The target was a phosphatase, possibly just one domain of the enzyme. Its binding site was a mostly helical surface with adjoining loops, mixing nonpolar side chains, polar groups and arginines.

Target sequence: MTTVIAPPRAAVAFDLEGGLIDVSGIHHLAHDASQFHRASLGCPANLTVLAAAHRALRDGKAVLVMTGGDRRLEQLVRVWLGQYGVPAAMVLMRCRGDYRPGAVVKRERLRAVHRQFPSLTVWSADPNVTRLSEPDGIDVVALPGYWGDTQ

Starting minibinder, 92 residues: SGKISDKEKKKVEKKIAKIRKKQVKELEKVRDKFAGLGEAGDLEFYKDIDKVLKKYAKKVNKVLANVDDKDFIISIFNQIGADIDPIWAEYR

Co-folded model of the target and the binder:
């Protein structure tokens, strides 16, 4: 047994759209990925999920944020997070030109960070993220209000 | 191009500074209302904070409506984020 000199780092990953952000008011934009992701940043915070993110920070966990948006939106996403007091250790985003379904990209990113954070919980409304993450040993919190994958 | 002149930057920053002062005062009132309540008041605290943030975001966006300079707009919101950081850090 290796001596534990410091406790393992734990992380909690929060989906942005439909997670930290309540996008119920813009479901009519879900067919247009670019418009949807930009419009989501004007939507209200999901207060229960926001409280959970702050709880994770108080517990000394790394907070990670996942979005289906691409790198062009990163500064605006970080502005939103700063306003709500969520200093994300990582923002997991797709590269520009990556048109795979958002859940596929998010699972790929989650597997990569799980190698760094053996204790990893994910909060998402997308069953393609939550159901498929459990066999990888990632704890899941399933949120209501799935809106389908947008590019 | 959407570069804003230094003269216009100062004009906008002066209007934004007034909004920022009012926002900080309201956020401090929310912080003080929930001081010492622990987790029992958490959802109401976040609700009241979100209400203040939404109110003042509308006012800031009105001031910035005709500003096209993206770097300047981001700098304004970063300043606003810095105003808010102590409220989150103290409550957390």
């Amino acid at each position: 047994m290796t001596t534990v000199i410091a406790p393992p780092r734990a992380a909690v990953a929060f989906d942005l759209e439909g997670g930290l952000i309540d996008v119920s008011g813009i479901h009519h934009l879900a067919h247009d990925a670019s418009q949807f992701h930009r419009a989501s940043l004007g939507c209200p915070a999901n207060l229960t999920v926001l409280a959970a993110a702050h709880r994770a920070l108080r517990d000394g966990k790394a907070v990670l944020v996942m979005t289906g948006g691409d790198r062009r939106l990163e500064q605006l996403v970080r502005v939103w997070l700063g306003q709500y007091g969520v200093p994300a250790a990582m923002v997991l985003m797709r590269c520009r030109g990556d048109y795979r379904p958002g859940a596929v990209v998010k699972r790929e990113r989650l597997r990569a960070v799980h190698r760094q954070f053996p204790s990893l919980t994910v909060w998402s409304a997308d069953p393609n993220v939550t159901r498929l993450s459990e066999p990888d040993g990632i704890d899941v919190v399933a949120l209501p209000g799935y809106w389908g994958d947008t590019q | 191009s959407g570069k804003i002149s230094d003269k216009e930057k100062k004009k906008v920053e002066k209007k934004i500074a007034k909004i920022r002062k009012k926002q900080v005062k309201e956020l401090e009132k929310v912080r003080d209302k929930f001081a010492g309540l622990g987790e029992a008041g958490d959802l109401e605290f976040y609700k009241d904070i979100d209400k203040v943030l939404k109110k003042y975001a509308k006012k800031v966006n009105k001031v910035l409506a005709n500003v096209d300079d993206k770097d300047f707009i981001i700098s304004i919101f970063n300043q606003i984020g810095a105003d808010i950081d102590p409220i989150w850090a103290e409550y957390r």

The binder met this site with its second and third helices. All structures and outcomes here were computed, and no affinity was measured.

## Mutant 1: K54M

K54M was computed to be strongly favorable and became the current lead. On binder helix 2, lysine had touched only target Pro44, whereas methionine lay along Gly42, Cys43 and Pro44. An uncharged, flexible side chain probably suited this stretch better. Elsewhere, binder Leu53 gained contact with target Gln83, while binder Tyr46 lost its hydrogen bond to His54.

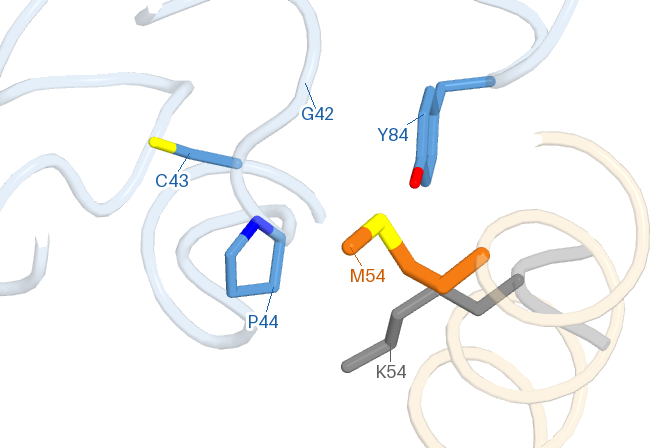
K54M beside target Gly42, Cys43, Pro44 and Tyr84, with the old side chain gray, the new one orange and target residues blue. These views use one predicted model apiece and draw its polar contacts as dashes; some don't hold up in repeat predictions, and the text doesn't count them.

## Mutant 2: W88K

The calculation heavily disfavored W88K. The helix 3 tryptophan had covered target His54, Gln83, Tyr84 and Gly85 and hydrogen-bonded to the Gln83 backbone. The lysine mutant could not be placed reliably, so blaming the loss of that broad contact remained an inference.

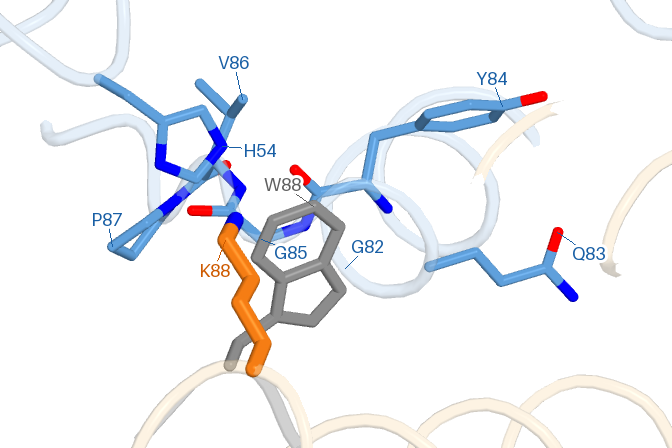
W88K laid onto the earlier pose, near target His54 and Gly82 through Pro87.

## Mutant 3: I74H

I74H was far inferior by the score. Isoleucine on helix 3 had rested against target Gln75 and Leu76, and no dependable binding geometry emerged with histidine. A polar ring may have fitted poorly beside the leucine.

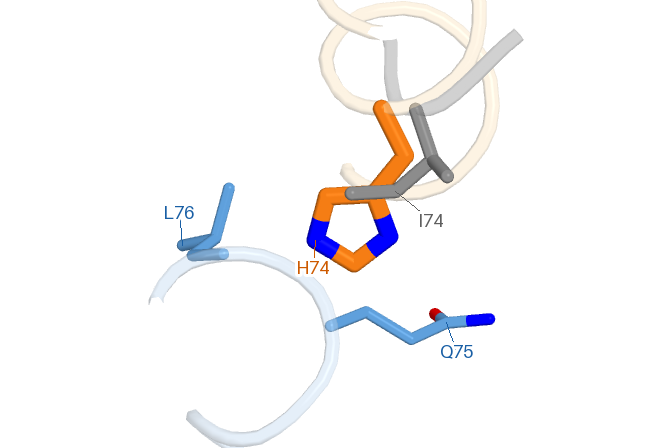
I74H with target Gln75 and Leu76.

## Mutant 4: W88V

W88V was predicted to be severely damaging, and the binder's placement was uncertain. Valine kept nonpolar character but lacked tryptophan's reach and hydrogen bond donor, suggesting that hydrophobicity alone was insufficient in this background.

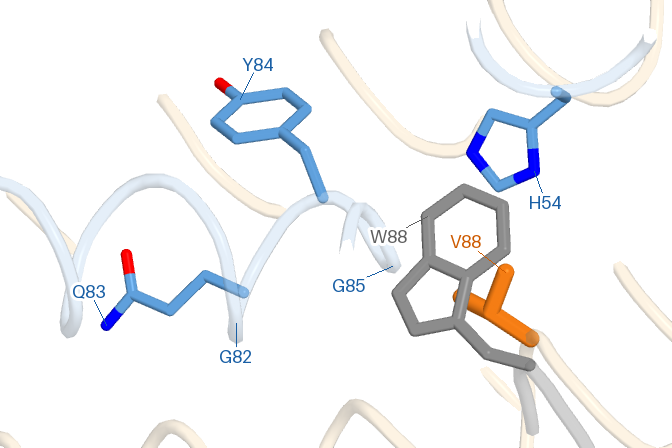
W88V laid onto the earlier pose, near target His54 and Gly82 through Gly85.

## Mutant 5: E39Y

E39Y was computed to be highly unfavorable. The helix 2 glutamate had formed a salt bridge with target Arg58. Tyrosine still touched and hydrogen-bonded to that arginine, but apparently could not replace the charge pairing. Binder Asp50 also lost its hydrogen bond to the target's Ala45 backbone.

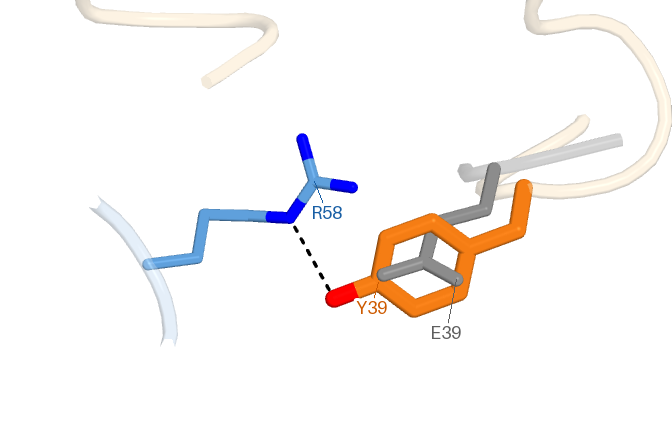
E39Y with target Arg58.

## Mutant 6: K70Y/F77L

The calculation favored K70Y/F77L, and both helix 3 mutations joined K54M in the current lead. Binder Lys70 had made no consistent contact, whereas tyrosine reached target Leu76. Leu77 kept phenylalanine's contact with target Val79 and added a backbone hydrogen bond to Gln83, although binder Leu53 and Trp88 stopped packing against that glutamine. Covering Leu76 plausibly helped, but neither mutation was tested alone.

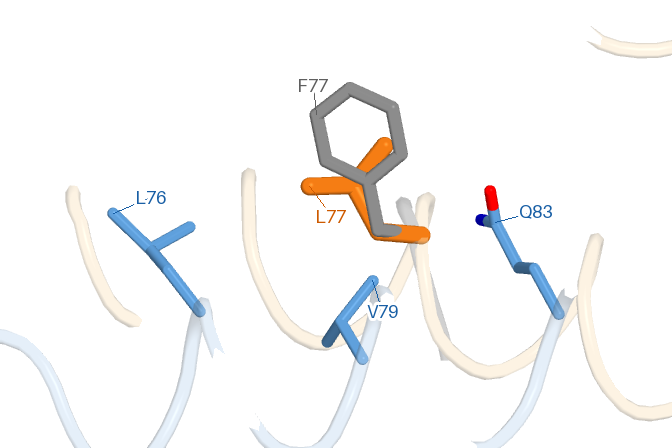
F77L with target Leu76, Val79 and Gln83.

## Mutant 7: G81V

G81V was predicted to be advantageous and was carried forward. Glycine on helix 3 had only grazed target Gln83. Valine settled against target Val79 and Gly82, and binder Leu53 regained its Gln83 contact. The added side chain probably filled space left where two glycines had faced each other across the interface.

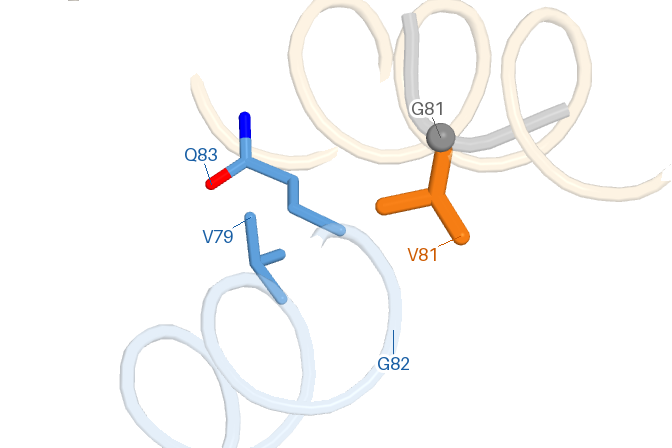
G81V with target Val79, Gly82 and Gln83.

## Mutant 8: W88S

W88S was predicted to be tolerated, leaving the current lead unchanged. Serine gave up tryptophan's packing and hydrogen bond and merely brushed target Gly85. Binder Tyr46 and Tyr91 picked up target His54, and the Tyr91 backbone hydrogen-bonded to Arg58, while losses included binder Asp42's salt bridge. These new contacts, or the helix 3 mutations adopted since mutants 2 and 4, may have made tryptophan dispensable.

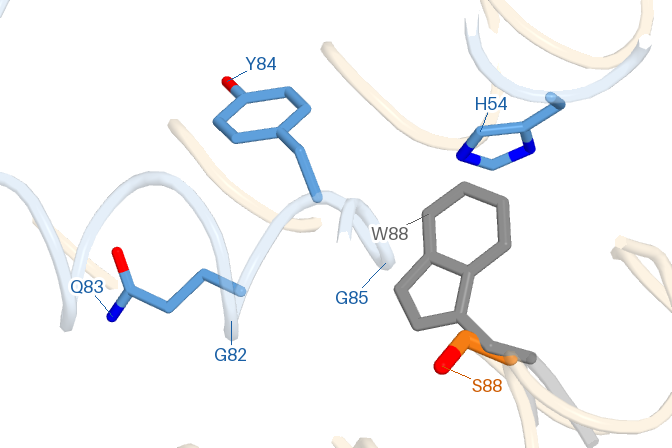
W88S with target His54 and Gly82 through Gly85.

## Mutant 9: L53S

By the score, L53S was inferior. Leucine on helix 2 had spanned target Gln83 and Tyr84, while serine reached only Tyr84. The small polar replacement probably left this patch less well packed.

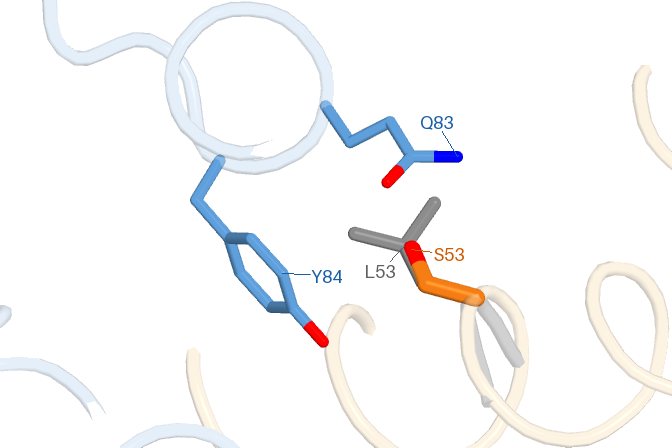
L53S with target Gln83 and Tyr84.

## Mutant 10: L43Y/K47R

L43Y/K47R was computed to be neutral and was not kept. Both helix 2 positions leaned on target Leu47 before and after, so the larger side chains seemed to add nothing useful.

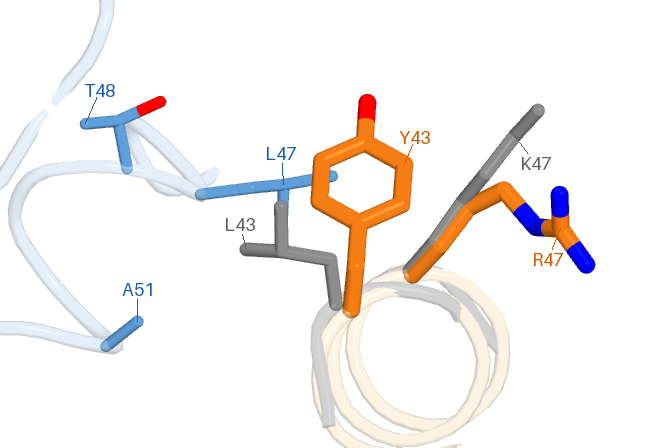
L43Y/K47R with target Leu47, Thr48 and Ala51.

## Mutant 11: K47T

The calculation neither favored nor disfavored K47T. Threonine preserved lysine's contact with target Leu47, although binder Tyr70 slipped off Leu76. Binder position 47 apparently needed neither length nor positive charge.

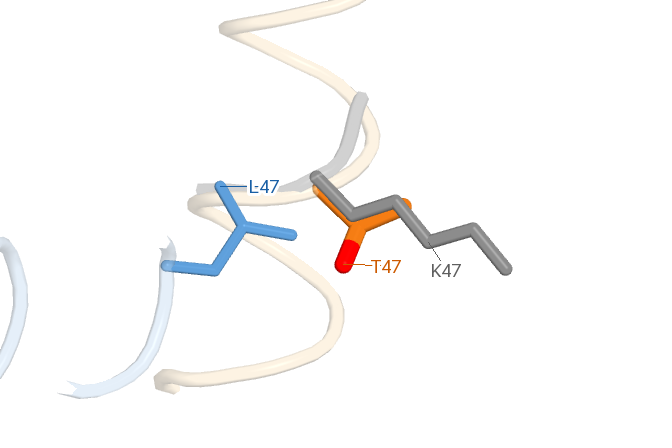
K47T with target Leu47.

## Mutant 12: Y46W/M54H

Y46W/M54H was about level with the current lead by the score. Tryptophan retained tyrosine's contacts with target Leu50, Ala51 and His54 and added Tyr84. Histidine replaced methionine's packing with hydrogen bonds to the target's Gly42 and Cys43 backbone. Binder Trp88 shifted from His54 toward Gly82 and Gln83, and binder Tyr70 lost Leu76, so gains and losses may have cancelled.

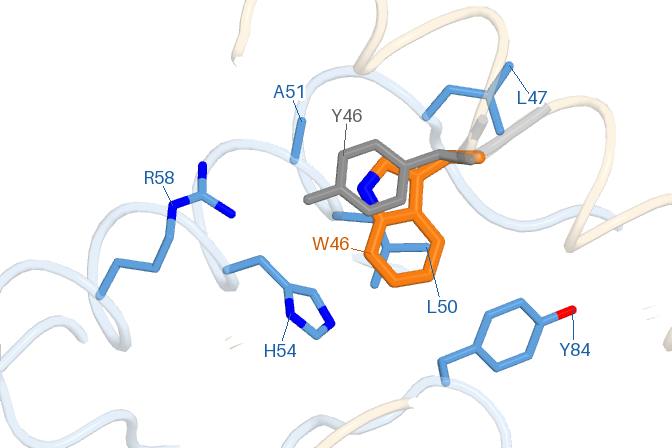
Y46W with target Leu47, Leu50, Ala51, His54, Arg58 and Tyr84.

## Mutant 13: W88L

W88L was predicted to be tolerated, without benefit. Leucine held on to target Tyr84 and Gly85 but lost His54 and the hydrogen bond to Gln83. As with serine, binder Tyr46 hydrogen-bonded to His54, and target Arg58 traded binder Asp42 for the Tyr91 backbone, again suggesting compensation by neighbors.

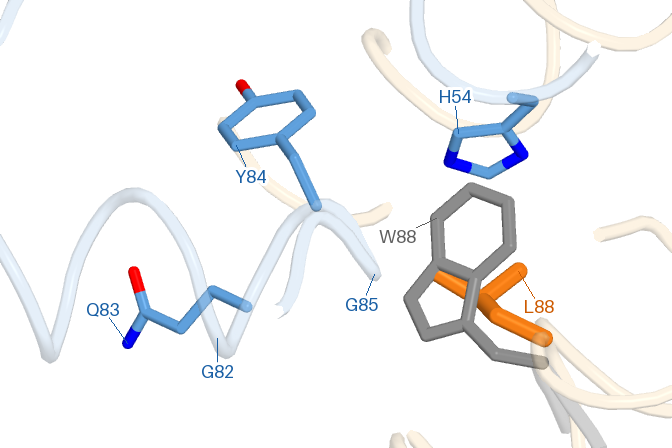
W88L with target His54 and Gly82 through Gly85.

## Mutant 14: M54Q

M54Q made little difference to the calculation, and methionine stayed. Glutamine kept the contact with target Pro44 and hydrogen-bonded to Tyr84 and the Cys43 backbone. Those bonds seemingly offset the packing lost at Gly42 and Cys43.

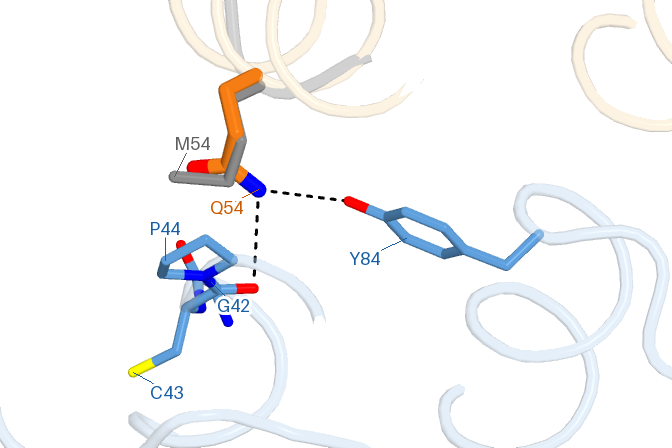
M54Q with target Gly42, Cys43, Pro44 and Tyr84.

## Mutant 15: D42W/Y70I

D42W/Y70I was strongly disfavored by the calculation. On helix 2, tryptophan lay against target Arg58 where aspartate had formed a salt bridge, while Ile70 failed to maintain tyrosine's contact with target Leu76. Either mutation could have been responsible. Each contact had also vanished in tolerated mutants, so neither loss alone explained the drop.

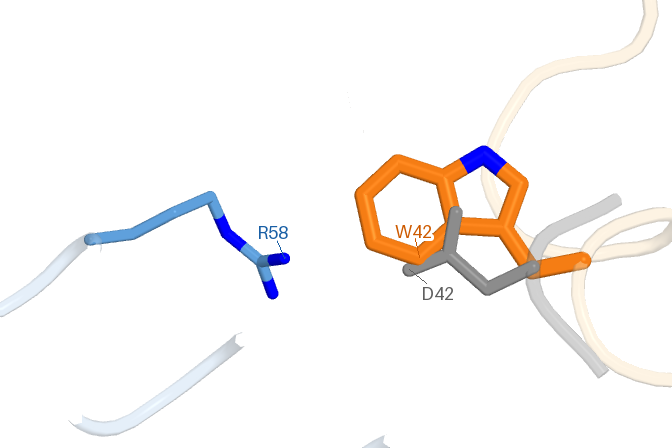
D42W with target Arg58.

## Mutant 16: Y46L/D50Q

Y46L/D50Q was computed to be roughly neutral and was not adopted. Leucine kept target Leu50 and Ala51 but lost His54. Glutamine preserved aspartate's contacts, including hydrogen bonds to target Tyr84 and the Ala45 backbone, and added Leu47. That suggested hydrogen bonding mattered more than charge at this helix 2 position.

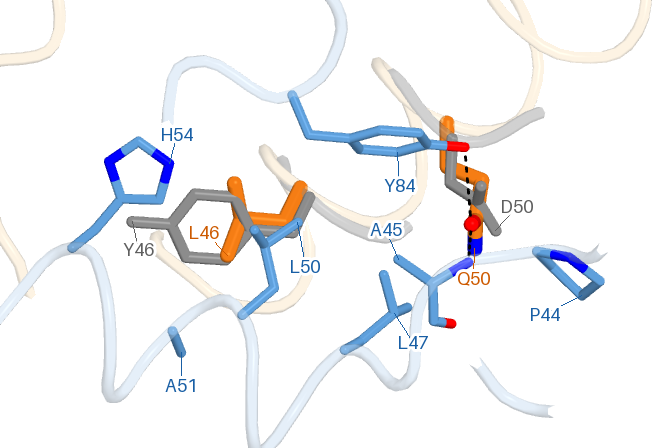
Y46L/D50Q with target Pro44, Ala45, Leu47, Leu50, Ala51, His54 and Tyr84.

## The best design and what the predictions favored

Mutant 7, carrying K54M/K70Y/F77L/G81V, was the overall best. It was far superior to the start by the score and had a confidently predicted interface.

Final sequence: SGKISDKEKKKVEKKIAKIRKKQVKELEKVRDKFAGLGEAGDLEFYKDIDKVLMKYAKKVNKVLANVDDYDFIISILNQIVADIDPIWAEYR

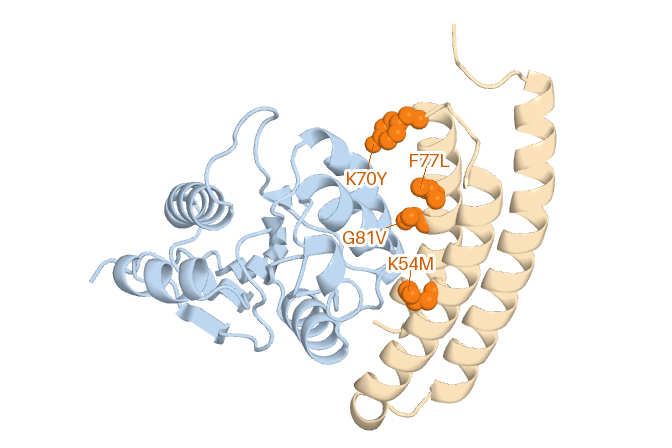
The final complex, with the target pale blue, the binder pale orange and side chains differing from the start as orange spheres.

On binder helix 2, the predictions favored an uncharged residue at 54, either packing or hydrogen-bonding along target Gly42 to Pro44, and leucine at 53 against Gln83 and Tyr84. Position 50 supplied hydrogen bonds to target Ala45 and Tyr84, while 46 accepted aromatic or aliphatic bulk over Leu50 and Ala51. Positions 43 and 47 were permissive. Acidic residues near target Arg58 were worth keeping, clearly at binder position 39 and possibly at 42.

On helix 3, the predictions favored largely nonpolar coverage of target Leu76, Val79 and Gly82 by binder Tyr70, Ile74, Leu77 and Val81. Tryptophan was the safest choice at 88, since smaller residues were tolerated in the later background but lysine and valine fared badly in the earlier one. The other changes to avoid were polar replacements for binder Leu53 or Ile74 and aromatic rings in place of the acids facing target Arg58.